# A nanobody on a heavy metal transporter, mutant by mutant

The surface covered by our nanobody consisted of two helices and their neighbouring loops, with hydrophobic side chains lying among charged and polar ones. It belonged to a heavy metal transporter from Mycoplasmatota, possibly a single domain of it. Every structure, and every verdict on whether binding rose, fell or held, was computed rather than measured.

The target sequence: MKLIKYKMTGLTCEGCTCGHCGQPILIYLKCMDGILKVTPDFEEDMVLIEYDQDVISPKAIVDLVKNRGYSIDEI

The starting nanobody: QVQLQESGGGLVQAGGSLRLSCAASGTFSRILYMGWYRQAPGKERELVAGINSNGDAAYADSVKGRFTISRDNAKNTVYLQMNSLKPEDTAVYYCAVDVLPDSSGYRLQNYWGQGTQVTVSS

Structure prediction before any mutation:
């Protein structure tokens, strides 16, 4: 199990720090094998992910998020 | 390659129920994610529900308490039981799966079903 932090654009709706626009990607990630915990920070557009490195890689997580139309960068 | 076979859509009266199915077949090492999305005319595709191989599920707020996602790992099949249907549930429903084609963990492949129409009359 490892921790990784990403900057993820689109977690908040434009013009506010509410998390409505990010709920779809957060739900998706929570339902993925190898993702153990997803902790968003809506004010900073960041997400902390606990993952099982034997199941899924940081590269795969980036690809998954991009395929759903969100921007993501490892910090 | 992976093929998705969707079924279970149709026309139903408000308050009614439908059960959607999506069976995945083909060549892959592991199915990491199975879920359902929907798209109403003139709207963007939206998440409905997802489920992992352990049965951990999550739902969009609009369907919580009415829809139940489940998964049969032996059949590589995901189901969506839709109860208490409302006209606003009318949409094309899409099955989505993410697979590992091999054990590397680096090459995920995403597949979408062709979509099945669900129409809820008032």
């Amino acid at each position: 199990m490892k921790l990784i932090k990403y900057k993820m654009t689109g977690l908040t709706c434009e013009g506010c720090t509410c998390g409505h626009c990010g709920q779809p990607i957060l739900i998706y990630l929570k339902c993925m094998d190898g993702i153990l915990k997803v902790t968003p920070d809506f004010e900073e557009d960041m997400v902390l992910i606990e993952y099982d490195q034997d199941v899924i890689s940081p590269k795969a997580i980036v690809d998954l998020v991009k395929n759903r139309g969100y921007s993501i960068d490892e910090i | 390659q992976v093929q998705l076979q969707e079924s279970g859509g149709g026309l139903v009266q408000a308050g009614g129920s439908l059960r959607l199915s999506c069976a995945a077949s083909g060549t892959f090492s592991r199915i990491l994610y199975m879920g359902w999305y929907r798209q109403a005319p003139g709207k963007e595709r939206e998440l409905v529900a997802g489920i992992n191989s352990n049965g951990d599920a999550a739902y969009a707020d609009s369907v919580k308490g009415r829809f139940t996602i489940s998964r049969d790992n032996a059949k590589n099949t995901v189901y969506l039981q839709m109860n208490s249907l409302k006209p606003e549930d009318t949409a094309v429903y899409y099955c989505a799966v993410d697979v590992l084609p091999d054990s590397s963990g680096y090459r995920l492949q995403n597949y979408w079903g062709q979509g099945t129409q669900v129409t809820v009359s008032s």

Numbering ran sequentially along each chain, with no antibody scheme. At the outset, the binder's CDR1 and CDR2 met target Ile27, Tyr28 and the stretch from Cys31 to Asp33, while CDR3 reached target Tyr28, Ser57 and the helix carrying Leu64 and Arg68. The binder's framework also took part, through Tyr37 and Leu47. A script made each mutant from the best design so far, which I'll call the working design.

## 1. Y33L/G105I/L108S

Y33L/G105I/L108S, when placed in the starting design, shifted predicted binding very unfavorably. Binder Tyr33 had rested against target Tyr28, Cys31 and Met32, binder Leu108 against target Ala60 and Leu64, and binder Gly105 had only grazed the surface. The mutant could not be positioned reliably. Shrinking two packing side chains plausibly hurt, but no single mutation could be blamed.

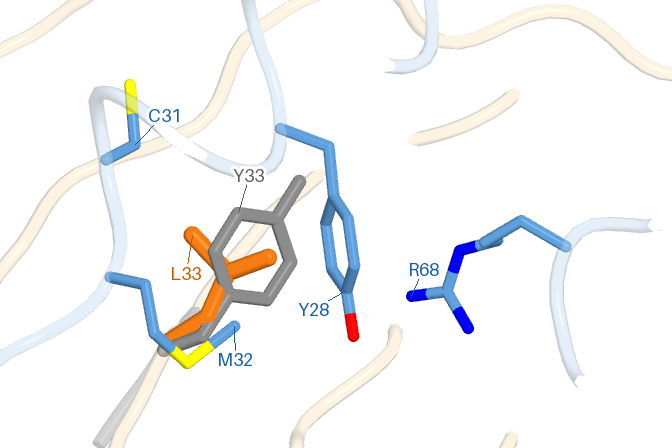
Y33L laid onto the earlier design's pose, with the old side chain gray, the new one orange, and target Tyr28, Cys31, Met32 and Arg68 blue. Throughout, dashed lines are the polar contacts of just the one model drawn; the discussion ignores those that don't recur across predictions.

## 2. D98H

If D98H was introduced, the prediction went, binding would weaken greatly. Binder Asp98 had leaned on target Tyr28, hydrogen-bonded to it and formed a salt bridge with target Arg68. Histidine, bulkier and without the negative charge, presumably could not do the same, although there was no trustworthy complex to inspect.

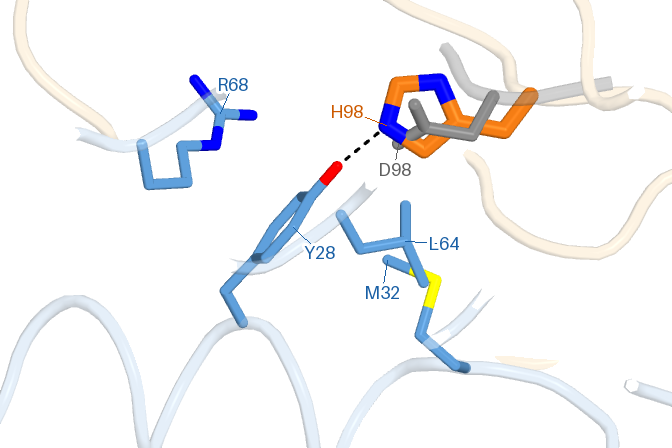
D98H beside target Tyr28, Met32, Leu64 and Arg68.

## 3. D98P/Y106E/L108A

Engineered into the working design, D98P/Y106E/L108A loosened modelled binding drastically. The binder gave up the Asp98 carboxylate, the ring that lay on target Ser57, and most of the leucine that met target Ala60 and Leu64. Proline may also have distorted CDR3, but the mutant's placement was too uncertain to tell.

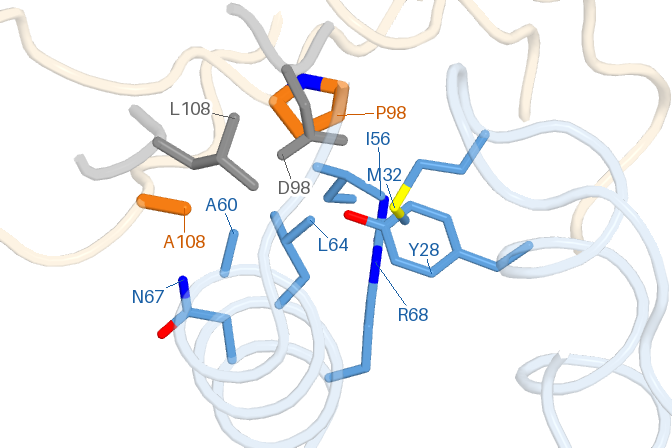
D98P and L108A among target Tyr28, Ala60, Leu64 and Arg68.

## 4. G50V/S53R/D98Y

G50V/S53R/D98Y was flagged by the computation as probably far looser than the working design. Binder Gly50 had skimmed target Cys31, and binder Ser53 had hydrogen-bonded to target Asp33 through both backbone and side chain. All three replacements added bulk, so crowding or lost polar bonds might have been responsible. No dependable structure emerged, and the starting design stayed.

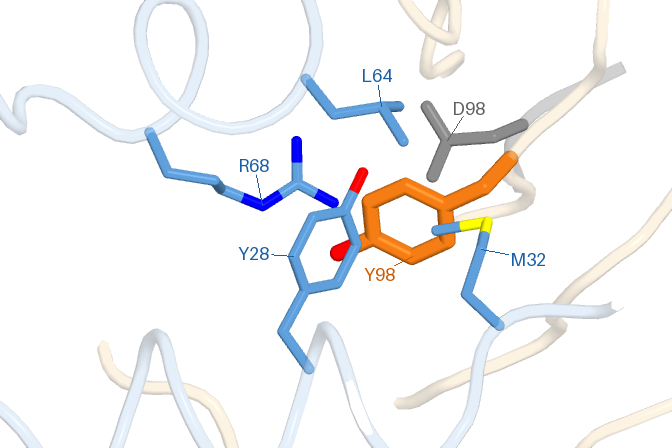
D98Y laid onto the earlier design's pose, near target Tyr28, Met32, Leu64 and Arg68.

## 5. L108F

L108F, when placed in the working design, shifted predicted binding favorably. Where leucine had touched target Ala60 and Leu64, phenylalanine lay across Asp63, Leu64 and Asn67 of the same helix. The broad ring probably covered that surface better, even though binder Leu32 lost some packing elsewhere. This mutation was carried forward.

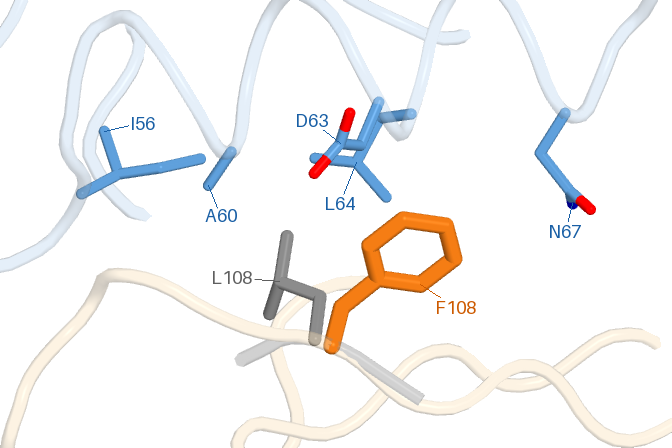
L108F against target Ala60, Asp63, Leu64 and Asn67.

## 6. S53T/Y106W

With S53T/Y106W introduced, binding was expected to weaken. Binder Thr53 kept both hydrogen bonds to target Asp33, while the tryptophan met target Lys59 instead of Ser57. Binder Asn52 also lost a backbone hydrogen bond to target Cys31. Either the larger ring or threonine's extra methyl could have unsettled the fit, and neither was kept.

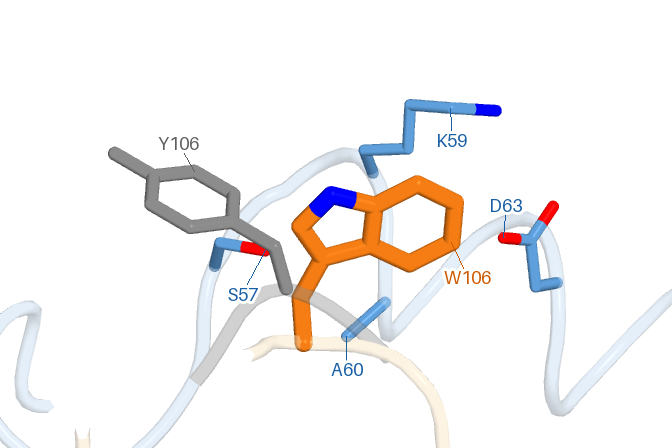
Y106W near target Ser57, Lys59, Ala60 and Asp63.

## 7. Y33F/L100D/N110D

Engineered into the working design, Y33F/L100D/N110D tightened computed binding. Binder Phe33 kept tyrosine's packing partners without the hydroxyl, and binder Asp100, like the leucine, hardly reached target Val55. Binder Asp110 gained a hydrogen bond to target Asn67, and framework Trp112 settled against target Arg68.

An acid near that arginine was chemically reasonable, but the credit could not be divided. All three mutations were carried forward, despite a lost salt bridge between binder Arg30 and target Asp33.

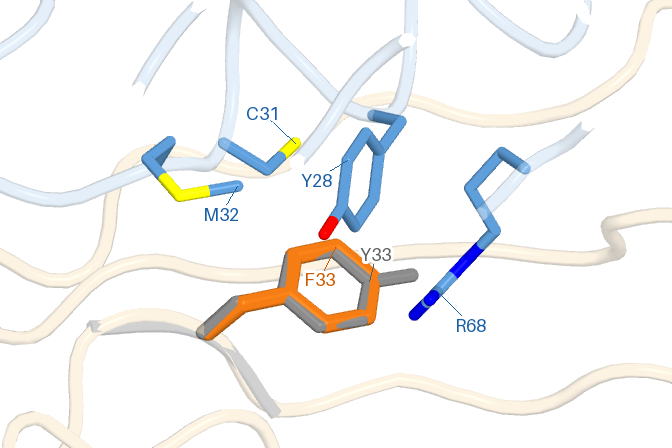
Y33F beside target Tyr28, Cys31, Met32 and Arg68.

## 8. D100Y

D100Y was flagged as probably looser in predicted binding. The tyrosine exchanged a marginal contact with target Val55 for equally marginal ones with Ile56 and Ala60. Meanwhile, binder Gly105 lost both backbone hydrogen bonds to target Ser57. The ring seemed to disturb CDR3 while offering little in return.

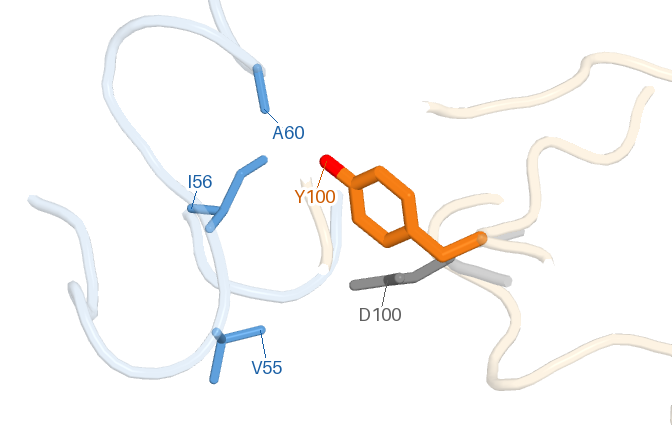
D100Y near target Val55, Ile56 and Ala60.

## 9. L32W/A58M/A96D

L32W/A58M/A96D, when placed in the working design, shifted modelled binding unfavorably. Binder Trp32 spread from target Met32 across to Leu64, the methionine added target Lys30 and Cys31, and binder Asp96 formed a salt bridge with target Arg68. However, binder Tyr37 and Trp112 stopped packing against that arginine. Perhaps the additions strained the existing arrangement; more contacts did not make a better design here.

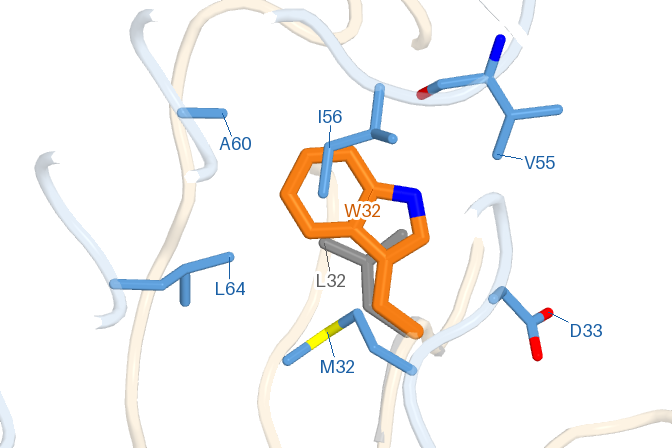
L32W among target Met32, Asp33, Val55, Ile56, Ala60 and Leu64.

## 10. D98L/Y106M

If D98L/Y106M went into the binder, binding was predicted to weaken. Leucine found hydrophobic partners in target Met32 and Leu64 but forfeited the polar bonds to target Tyr28 and Arg68. Methionine only brushed target Ser57, where tyrosine had rested. Either loss could have mattered.

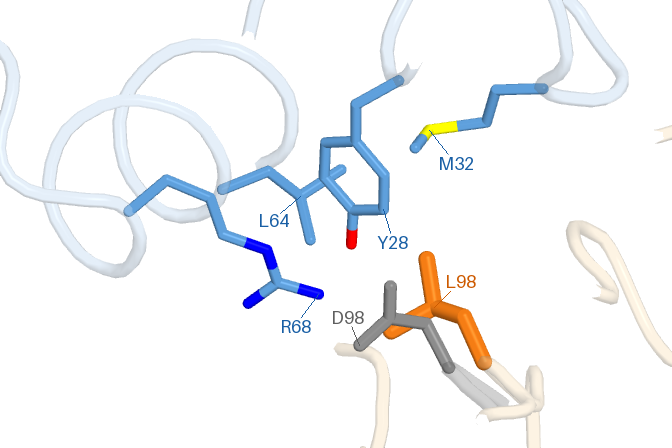
D98L with target Tyr28, Met32, Leu64 and Arg68.

## 11. D98M

Engineered in alone, D98M loosened predicted binding. Methionine nestled among target Tyr28, Met32 and Leu64, but the aspartate's hydrogen bond and salt bridge vanished, as did framework packing around target Arg68 and the bond from binder Asp110 to target Asn67. Hydrophobic contact apparently could not replace a well-paired charge.

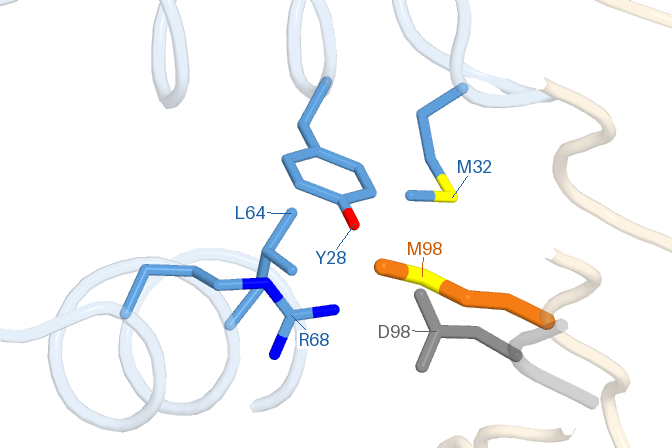
D98M amid target Tyr28, Met32, Leu64 and Arg68.

## 12. D56L/D98Y/G105D

The computation flagged D56L/D98Y/G105D as probably much looser. Binder Leu56 remained peripheral, and binder Tyr98 traded the aspartate's polar bonds for packing. Binder Asp105 made one hydrogen bond to target Ser57 where the glycine backbone had made two. Target Arg68 also lost its hydrogen bond from binder Tyr37, so the damage was plausibly cumulative.

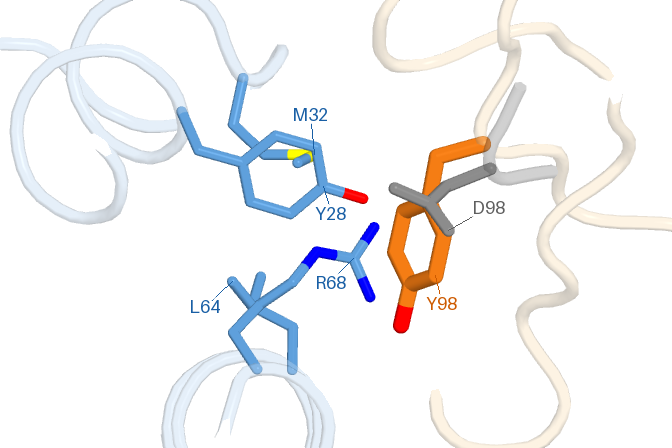
D98Y near target Tyr28, Met32, Leu64 and Arg68.

## 13. F33M/Y106E/F108A

F33M/Y106E/F108A, when placed in the working design, shifted expected binding sharply for the worse. Binder Met33 no longer reached target Met32, and binder Glu106 found no lasting partner. Binder Ala108 kept the ring's neighbours, though with much less surface to offer them. Removing three aromatic rings at once probably left the interface thinly packed.

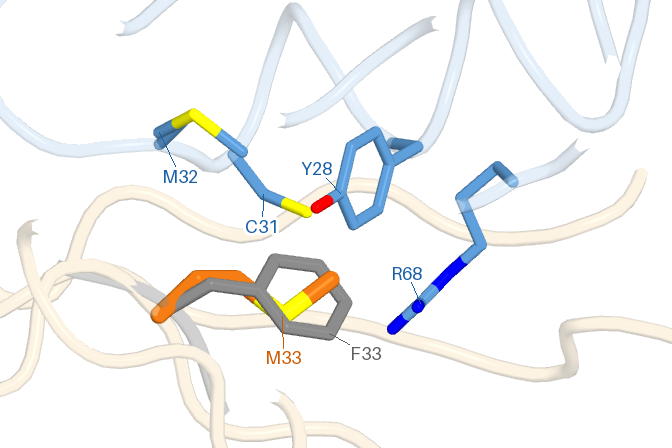
F33M beside target Tyr28, Cys31, Met32 and Arg68.

## 14. I31R/S53R

With I31R/S53R introduced, binding was predicted to weaken severely. Both arginines sat near target Asp33, yet neither formed a salt bridge. Binder Arg31 stayed as marginal as the isoleucine, and binder Arg53 kept the backbone hydrogen bond but lost the one from serine's hydroxyl. Opposite charge evidently achieved little without suitable geometry.

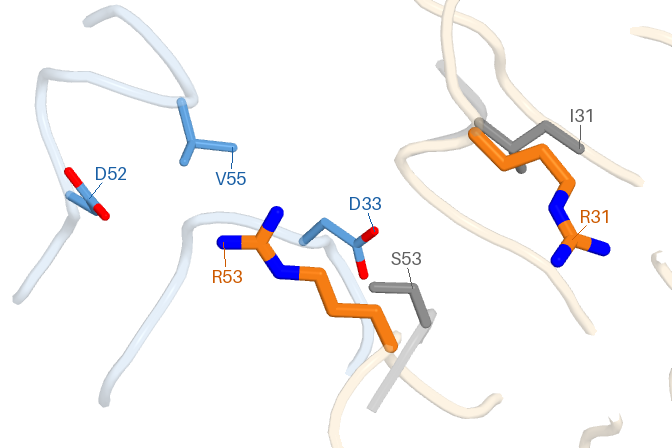
S53R and I31R near target Asp33, Asp52 and Val55.

## 15. Y59N

Engineered into the working design, Y59N roughly preserved computed binding. Both tyrosine and asparagine only skirted target Ile27, so this CDR2 position probably had little to lose. The mutation was not adopted.

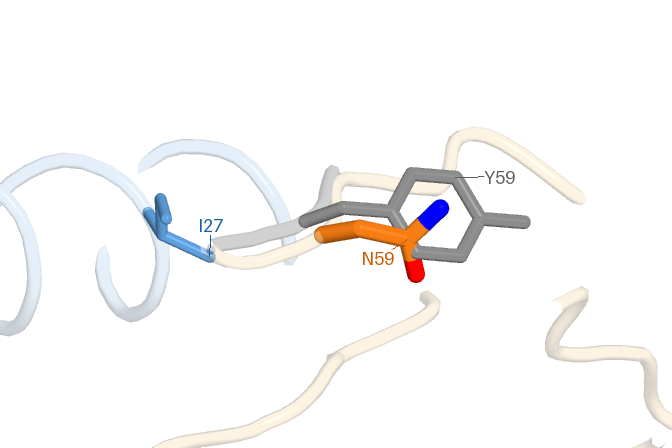
Y59N near target Ile27.

## 16. L32I

L32I was flagged as probably indistinguishable from the working design in predicted binding. Isoleucine kept the backbone hydrogen bond with target Asp33 and added packing against it and target Met32, while binder Tyr37 lost its packing against target Arg68. The backbone may have mattered more than the choice between isomers, and leucine stayed.

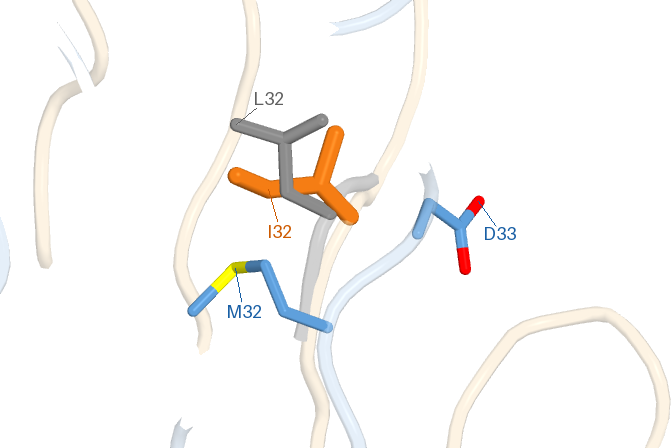
L32I beside target Met32 and Asp33.

## 17. A58W

A58W, when placed in the working design, left modelled binding about where it was. Tryptophan extended alanine's contact with target Ile27 to Lys30 and Cys31, while binder Asp61 lost a hydrogen bond to target Gln23. There appeared to be room for bulk but no net reward, and alanine remained.

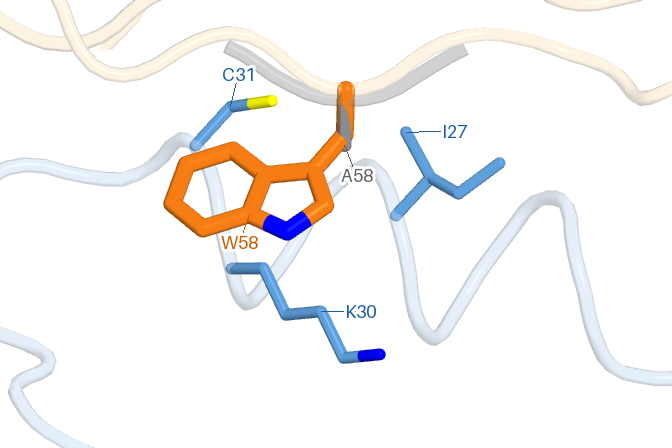
A58W against target Ile27, Lys30 and Cys31.

## 18. D100K/G105L

If D100K/G105L was introduced, binding was expected to improve. Binder Lys100 hydrogen-bonded to the backbone of target Val55, a residue the aspartate had scarcely reached. Binder Leu105 retained both backbone bonds to target Ser57 and added packing against target Asp54 and Val55. Elsewhere, binder Arg30 regained its salt bridge with target Asp33, although binder Phe33 slipped off target Met32.

The pair seemed to build on the loop's existing grip. Both mutations were kept, with their separate contributions unresolved.

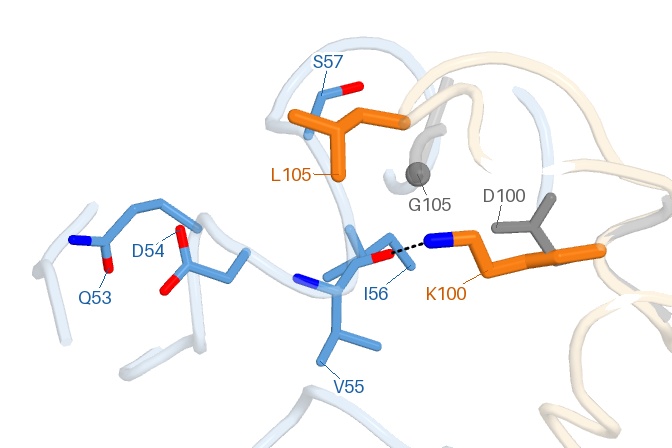
G105L and D100K along target Gln53, Asp54, Val55, Ile56 and Ser57.

## The resulting design and what the predictions favored

The best design overall carried Y33F/L100K/G105L/L108F/N110D. It was predicted to bind far better than the start, and its interface was modelled with confidence.

Its sequence: QVQLQESGGGLVQAGGSLRLSCAASGTFSRILFMGWYRQAPGKERELVAGINSNGDAAYADSVKGRFTISRDNAKNTVYLQMNSLKPEDTAVYYCAVDVKPDSSLYRFQDYWGQGTQVTVSS

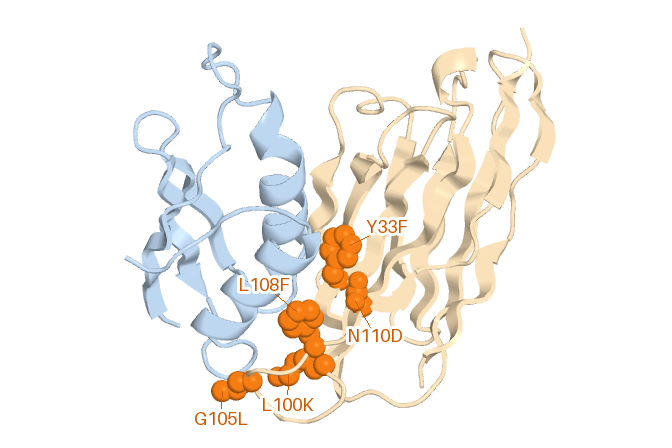
The whole final complex, with the target pale blue, the binder pale orange, and side chains that differ from the start as orange spheres.

So what did this target want? Most clearly, the predictions favored aspartate at binder position 98, paired with target Tyr28 and Arg68. Every mutant that replaced it fared worse, including two that changed nothing else. In the final model, binder Tyr37, Asp110 and Trp112 gathered around the same arginine.

They also favored aromatic packing: phenylalanine at binder position 108 along the target helix and, on the weaker evidence of combined mutations, rings at binder positions 33 and 106. At target Asp33, the favored arrangement used the binder's small Ser53, its Leu32 backbone and its Arg30 charge. Along the target loop from Asp54 to Ser57, it combined a long hydrogen-bond donor at binder position 100 with a leucine at 105 whose backbone bonds stayed intact.

Binder positions 32, 58 and 59 tolerated the single mutations tried, without predicted gain. The changes to avoid, according to the predictions, were trading binder Asp98 for hydrophobic bulk, stripping several rings at once, crowding target Asp33 with arginines, and adding large side chains at the expense of the backbone bonds to target Ser57.